# Side-chain choices for a minibinder against a MaoC family dehydratase

A binder for this site on the MaoC family dehydratase from Novosphingobium sp. had to accommodate two kinds of chemistry. Short helices and loops present leucine, methionine, alanine and proline, which favor burial, alongside acidic residues and a histidine, which need water or polar partners.

Target sequence: MPGRFYDEWNVGDRITHQPSRTVTETDNLLFTAMTHNMQPLHLDAETAKQSEFGQILVNSTFTFSLAVGLSIADTTVGTLIANLGFDKVVTPKPTFIGDTLTCSSEVLEMRESKSRPEVGIVTFRHELTNQRGETALSCTRTVMLKKKPG

Starting binder, 79 residues: SIEEEKEEIKREIYRLIEEMIEILKKYGPGDEVAEQYIKSLKAIARRVKRLDLTKVELLILKGSLEWLKLLIERKWKYR

The binder met the target through its second and third helices and the loop between them. Each variant was built on the reference, the leading design at that point, and compared with it. All structures and binding outcomes described here were computational predictions, not measurements.

## 1. Position 47

The first mutation was R to F at position 47, where the binder's arginine formed a salt bridge with target E25 and a hydrogen bond to the backbone of target L43. The variant came out ahead in the prediction and became the reference. F47 lay against target E25, L29 and L43, while binder S40 lost contact with L43. A nonpolar residue probably suited the neighboring leucines, and binder R50 still supplied a charge partner for E25.

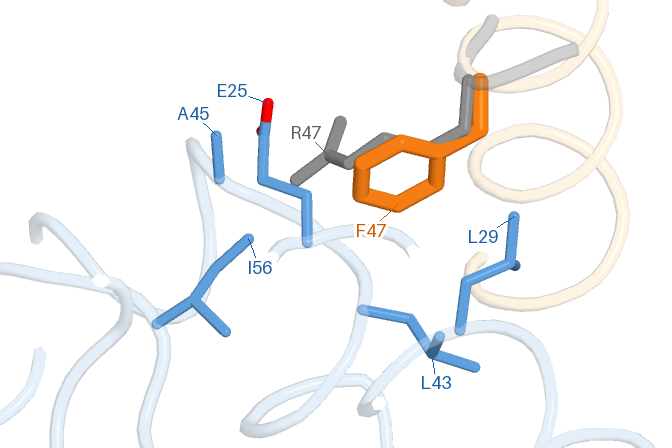
R to F at position 47 near target E25, L29 and L43, with the old side chain gray, the new one orange and target residues blue. In every panel, a dashed line is a polar contact in that particular model; a bond that most other predictions lack is treated as absent in the text.

## 2. Position 36

Binder Q36 rested against target P40 before the mutation Q to Y at position 36. The change was predicted to weaken binding and was discarded. Tyrosine touched the same proline and nothing more, so its extra bulk apparently bought no useful contact.

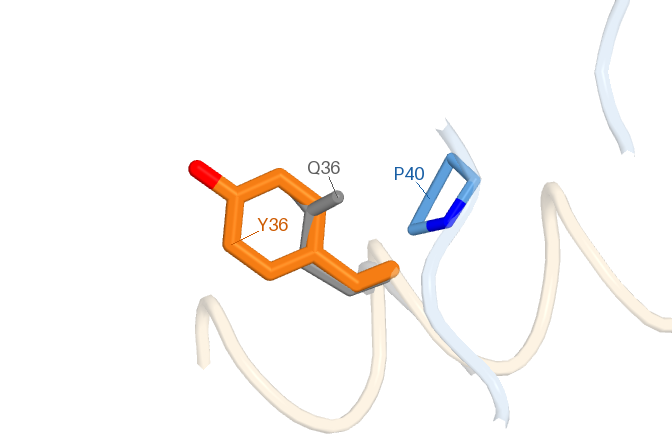
Q to Y at position 36 beside target P40.

## 3. Positions 8, 36, 43 and 67

This variant combined E to V at position 8, Q to S at position 36, A to G at position 43 and W to S at position 67. Binder E8 had no lasting contact with the target, whereas Q36 touched target P40, A43 met L43 and D44, and W67 grazed H36.

The set was predicted to stabilize the complex, and all four mutations were carried forward. Binder S67 hydrogen-bonded to target H36, S36 retained P40, G43 only brushed its neighbors, and V8 remained uninvolved. Binder S40 also regained target L43. Smaller side chains may have allowed a closer fit, but no single mutation could be credited.

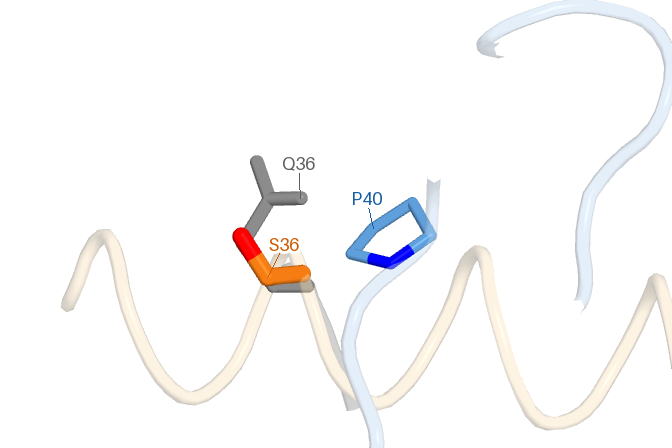
Q to S at position 36 beside target P40.

## 4. Position 60

The mutation I to L at position 60 replaced a binder residue in faint contact with target M34. The prediction was essentially unchanged, and the reference kept isoleucine. Leucine made no persistent contact, suggesting that the original one had contributed little.

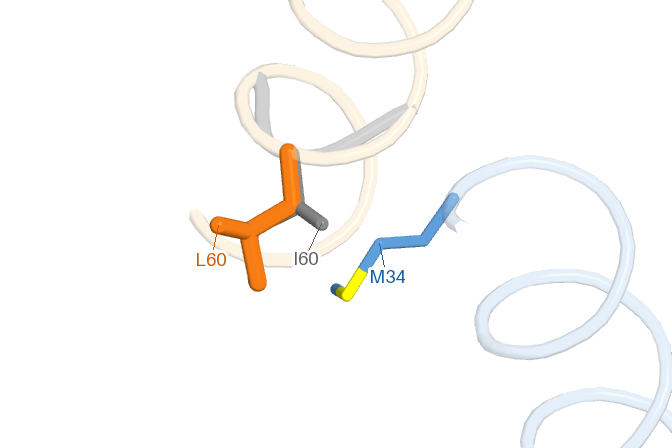
I to L at position 60 near target M34.

## 5. Position 64

Binder S64 sat against target A33, and the next mutation was S to W at position 64. This variant came out far behind in the prediction and was dropped. Tryptophan touched target M34 instead of A33, and binder L71 lost target H36. The indole was probably too large for the space and displaced the third helix.

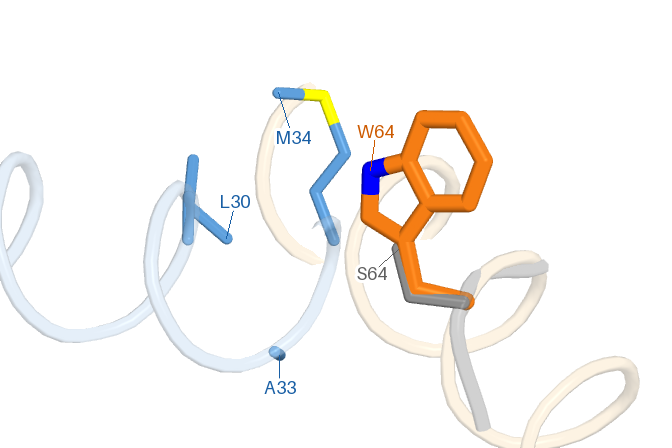
S to W at position 64 with target L30, A33 and M34.

## 6. Positions 40 and 44

S to D at position 40 was paired with I to V at position 44. The binder's serine had hydrogen-bonded to the backbone of target M38 and touched M38 and L43, while the isoleucine covered target L29 and L43.

Together they were predicted to destabilize the complex greatly, and neither was kept. Binder V44 retained both leucines; D40 touched target M38, Q39, P40 and L43 but lacked the hydrogen bond. Binder S36 lost P40, and binder L41 and L68 lost M38. Burying a carboxylate in place of a hydroxyl was a plausible cause, although valine's share was unresolved.

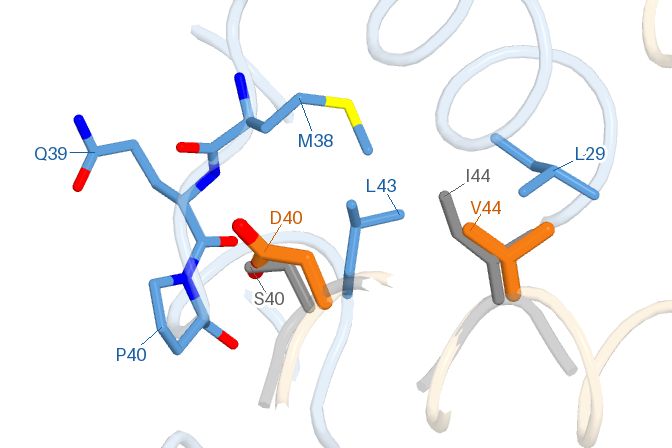
S to D at position 40 and I to V at position 44 with target L29, M38, Q39, P40 and L43.

## 7. Positions 46, 47, 57 and 68

The mutations were R to K at position 46, F to Y at position 47, E to I at position 57 and L to V at position 68. Binder R46 had formed a salt bridge with target D44; F47 had touched E25, L29 and L43, E57 had touched T26 and L30, and L68 had touched H36 and M38.

Binding was predicted to weaken sharply, so the reference stood. Binder Y47 preserved its contacts, but K46 lost the salt bridge, I57 lost target L30 and V68 lost target M38. These losses may have accumulated.

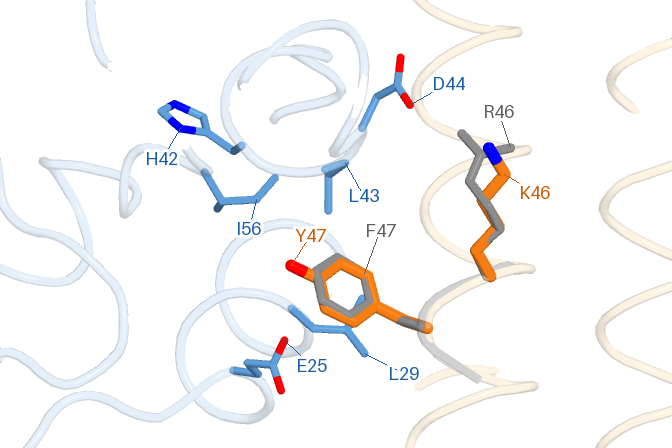
F to Y at position 47 and R to K at position 46 near target E25, L29, L43 and D44.

## 8. Positions 40, 41, 64 and 67

This variant carried S to F at position 40, L to K at position 41, S to H at position 64 and S to N at position 67. Binder S40 and L41 had engaged target M38, S64 had met A33, and S67 had hydrogen-bonded to H36.

It came out far behind in the prediction and was rejected. The binder could not be placed reliably, leaving no contacts to interpret. Enlarging three serines while adding a charge beside a methionine may have prevented close approach.

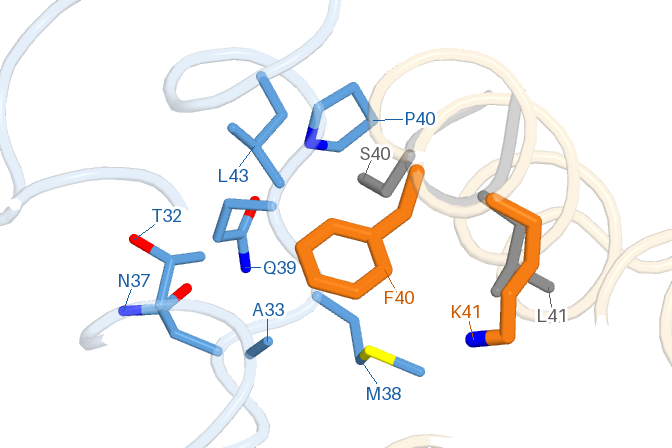
S to F at position 40 and L to K at position 41 near target A33, M38, P40 and L43.

## 9. Positions 47 and 71

F to A at position 47 accompanied L to E at position 71. The binder's phenylalanine had covered target E25, L29 and L43, and its leucine had rested on target H36.

The pair was predicted to strengthen binding and entered the reference. Binder A47 only grazed target E25 and L29, and E71 lightly touched H36, while the backbone of binder L68 gained a hydrogen bond to H36. The aromatic ring was therefore dispensable in this setting. Shedding arginine might have explained part of the earlier gain at position 47, but the present two mutations were not separated.

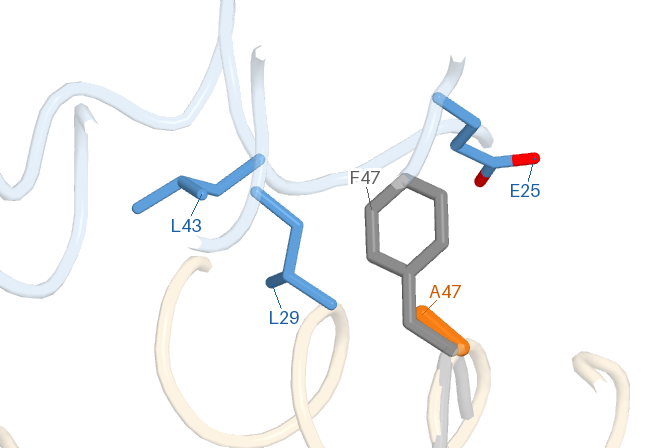
F to A at position 47 with target E25, L29 and L43.

## 10. Positions 41, 46, 51 and 68

Here the mutations were L to F at position 41, R to I at position 46, L to D at position 51 and L to F at position 68. Binder L41 had touched target M38, R46 had paired with D44, L51 had met E25, and L68 had engaged H36 and M38.

The prediction indicated a strongly destabilized complex, and the set was discarded. Binder F41, I46 and D51 all disengaged, and F68 kept its neighbors without the backbone hydrogen bond. Binder K39 gained target D44 and L61 gained L29, but S36 lost P40. Removing a salt bridge and introducing an acid near target E25 were both plausible costs.

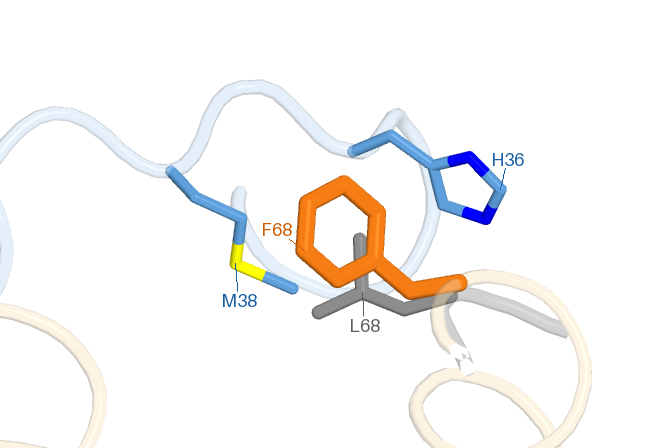
L to F at position 68 with target H36 and M38.

## 11. Position 36

Binder S36, in contact with target P40, underwent the mutation S to Y at position 36. The variant came out behind in the prediction, and serine stayed. Tyrosine again reached only P40. Having trailed both glutamine and serine, it seemed too bulky for this position, although the contacts showed no specific defect.

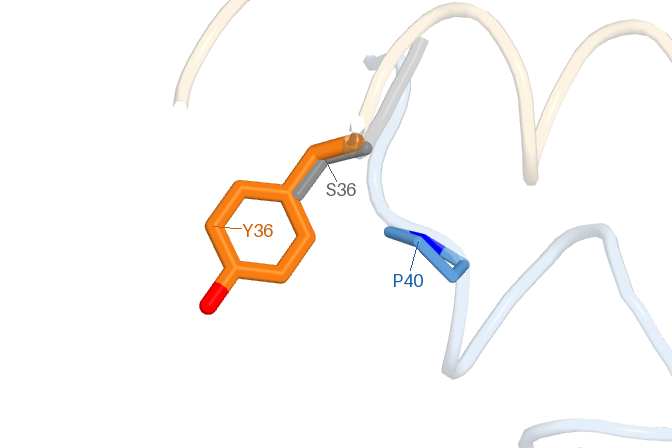
S to Y at position 36 beside target P40.

## 12. Position 43

The mutation G to E at position 43 added a side chain where the binder had only skimmed target L43 and D44. It was predicted to weaken binding severely and was not retained. No dependable arrangement of the complex emerged. Glutamate probably crowded a space that had accepted alanine and glycine, while bringing negative charge close to target D44.

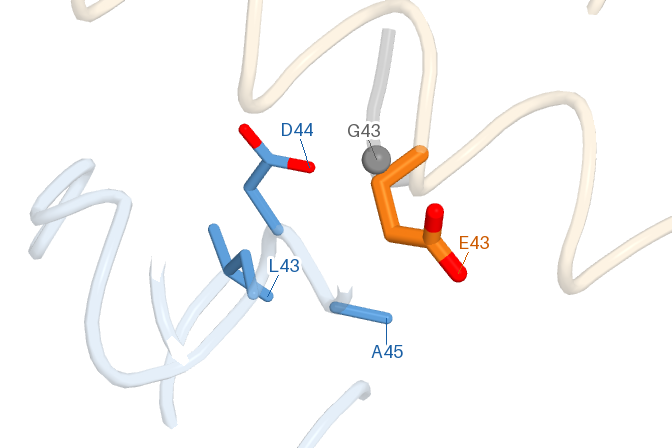
G to E at position 43 with target L43, D44 and A45.

## 13. Position 57

Binder E57 lay across target T26 and L30 before the mutation E to Y at position 57. The variant came out behind in the prediction, leaving the reference intact. Tyrosine touched the same two residues, so the contacts did not explain the difference.

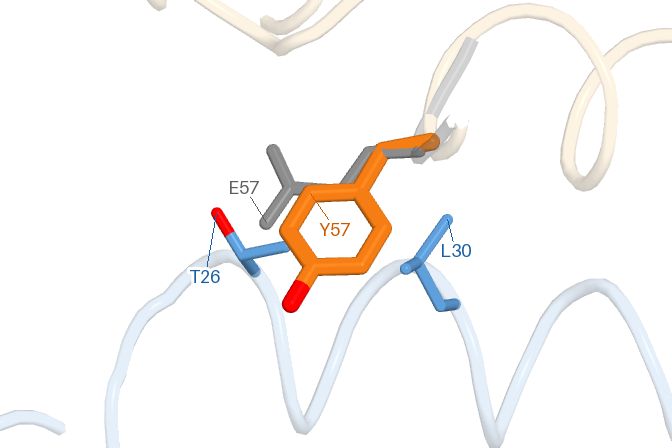
E to Y at position 57 with target T26 and L30.

## 14. Positions 39, 40, 64 and 67

This variant joined K to H at position 39, S to F at position 40, S to Y at position 64 and S to Y at position 67. Binder K39 had touched target P40, and the three serines had engaged M38 and L43, A33, and H36, respectively.

A large destabilization was predicted, and none of the mutations was adopted. The binder's placement was too uncertain to assign contacts. Aromatic rings probably obstructed the close fit and removed two serine hydrogen bonds, though individual effects were unknown.

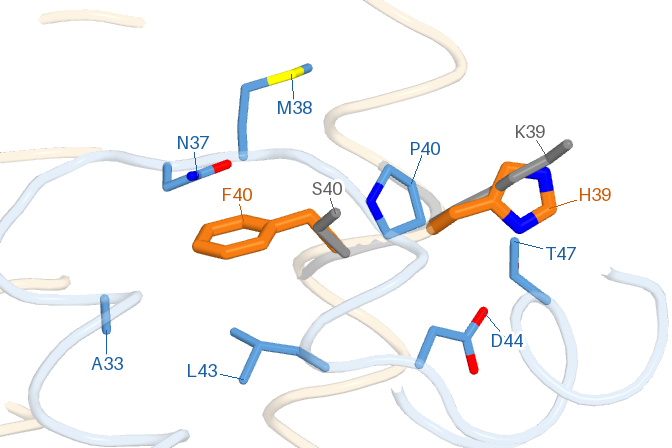
S to F at position 40 and K to H at position 39 near target M38, P40, L43 and D44.

## 15. Position 37

The mutation Y to H at position 37 altered a binder ring resting on target M38. Predicted binding hardly moved, and tyrosine was retained. Histidine kept the contact, suggesting that either ring could cover this side of the methionine.

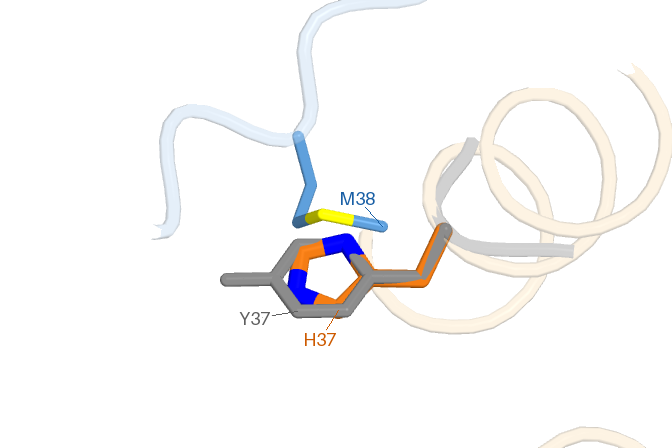
Y to H at position 37 beside target M38.

## 16. Position 71

E to D at position 71 shortened a binder side chain that lightly touched target H36. The variant came out level in the prediction, so glutamate remained. Binder D71 hydrogen-bonded to H36, but the bond from the backbone of binder L68 disappeared. One interaction apparently substituted for the other.

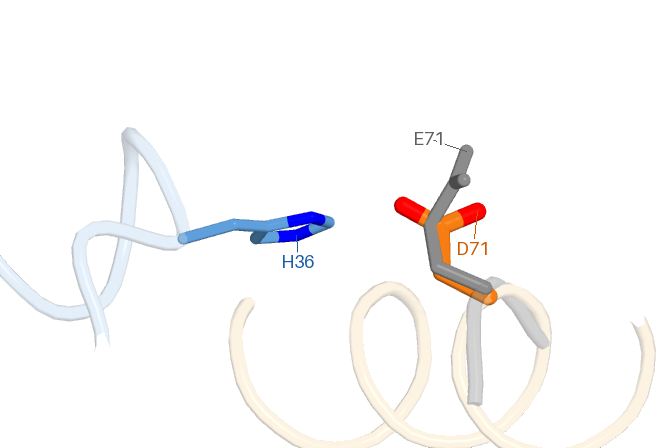
E to D at position 71 beside target H36.

## 17. Positions 41 and 44

L to Y at position 41 was combined with I to Y at position 44. Binder L41 had touched target M38, and I44 had covered target L29 and L43. The pair was predicted to weaken binding drastically and was abandoned. No trustworthy bound structure resulted; two phenolic rings were probably too large or too polar for this nonpolar patch.

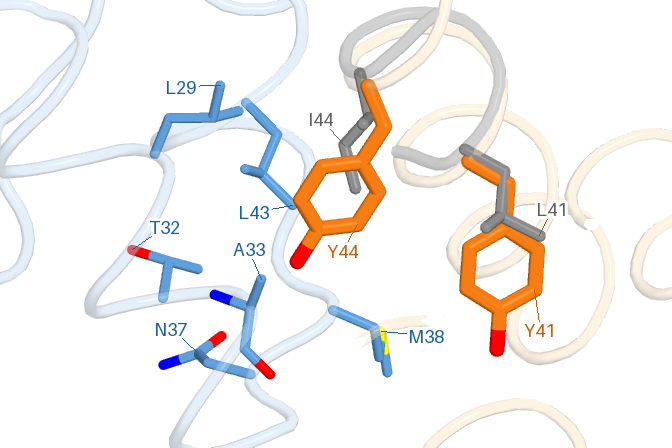
I to Y at position 44 and L to Y at position 41 near target L29, M38 and L43.

## 18. Position 68

Binder L68 lay against target H36 and M38, and its backbone hydrogen-bonded to H36. The mutation S in its place, L to S at position 68, was predicted to destabilize the complex, so leucine stayed. Serine only brushed target A33 and H36, losing M38 and the hydrogen bond. It probably left a hydrophobic space underfilled.

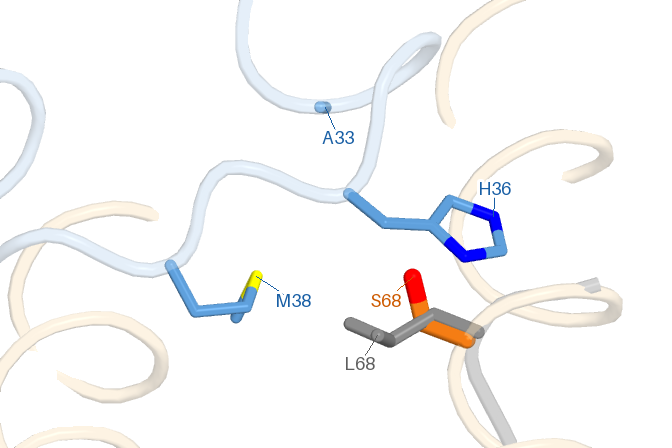
L to S at position 68 with target A33, H36 and M38.

## 19. Position 68

L to I at position 68 changed the branching of the same binder leucine, with its contacts to target H36 and M38. This variant came out ahead in the prediction and became the reference. Isoleucine gave up the backbone hydrogen bond but retained both neighbors and added target A33, while binder L61 gained target L29. Its shape probably filled the space better at the same side-chain volume.

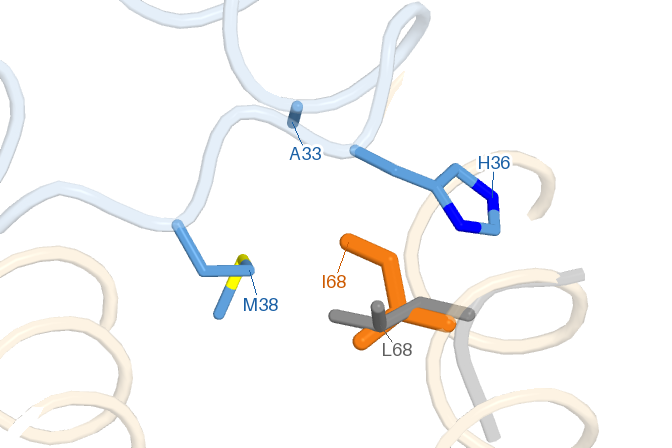
L to I at position 68 with target A33, H36 and M38.

## What the predictions favored

Variant 19 was the best design overall, coming out far ahead of the starting binder in the prediction, with a confidently modelled interface. It differed from the start by V8, S36, G43, A47, S67, I68 and E71.

Final binder: SIEEEKEVIKREIYRLIEEMIEILKKYGPGDEVAESYIKSLKGIARAVKRLDLTKVELLILKGSLESIKLEIERKWKYR

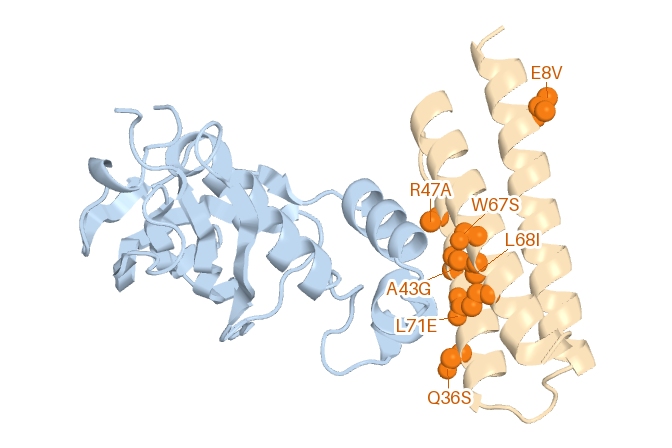
The final complex, with the target pale blue, the binder pale orange and side chains that differ from the start shown as orange spheres.

The predictions favored medium-sized aliphatic residues over the target's hydrophobic surface. Binder L41 and I68 met target M38, with I68 also reaching A33 and H36, while I44 covered L29 and L43 and L61 covered L29 and L30. Either tyrosine or histidine served at binder position 37, and position 47 could be as small as alanine.

Small residues were preferred where the proteins approached closely: binder S40 at the backbone of target M38, G43 beside L43 and D44, and S64 against A33. Polar partners completed the modelled interface, with binder R46 and R50 pairing with target D44 and E25, and binder S67 and E71 hydrogen-bonding to H36. Evidence for S40, L41, I44, R46 and S67 came only from combined mutations, and R50 and L61 were never varied.

For this target, the predictions argued against tyrosine at binder positions 36 and 57, glutamate at 43, tryptophan at 64 and serine at 68. Less directly, they discouraged bulk or charge at 40 and aromatic rings at 41 and 44.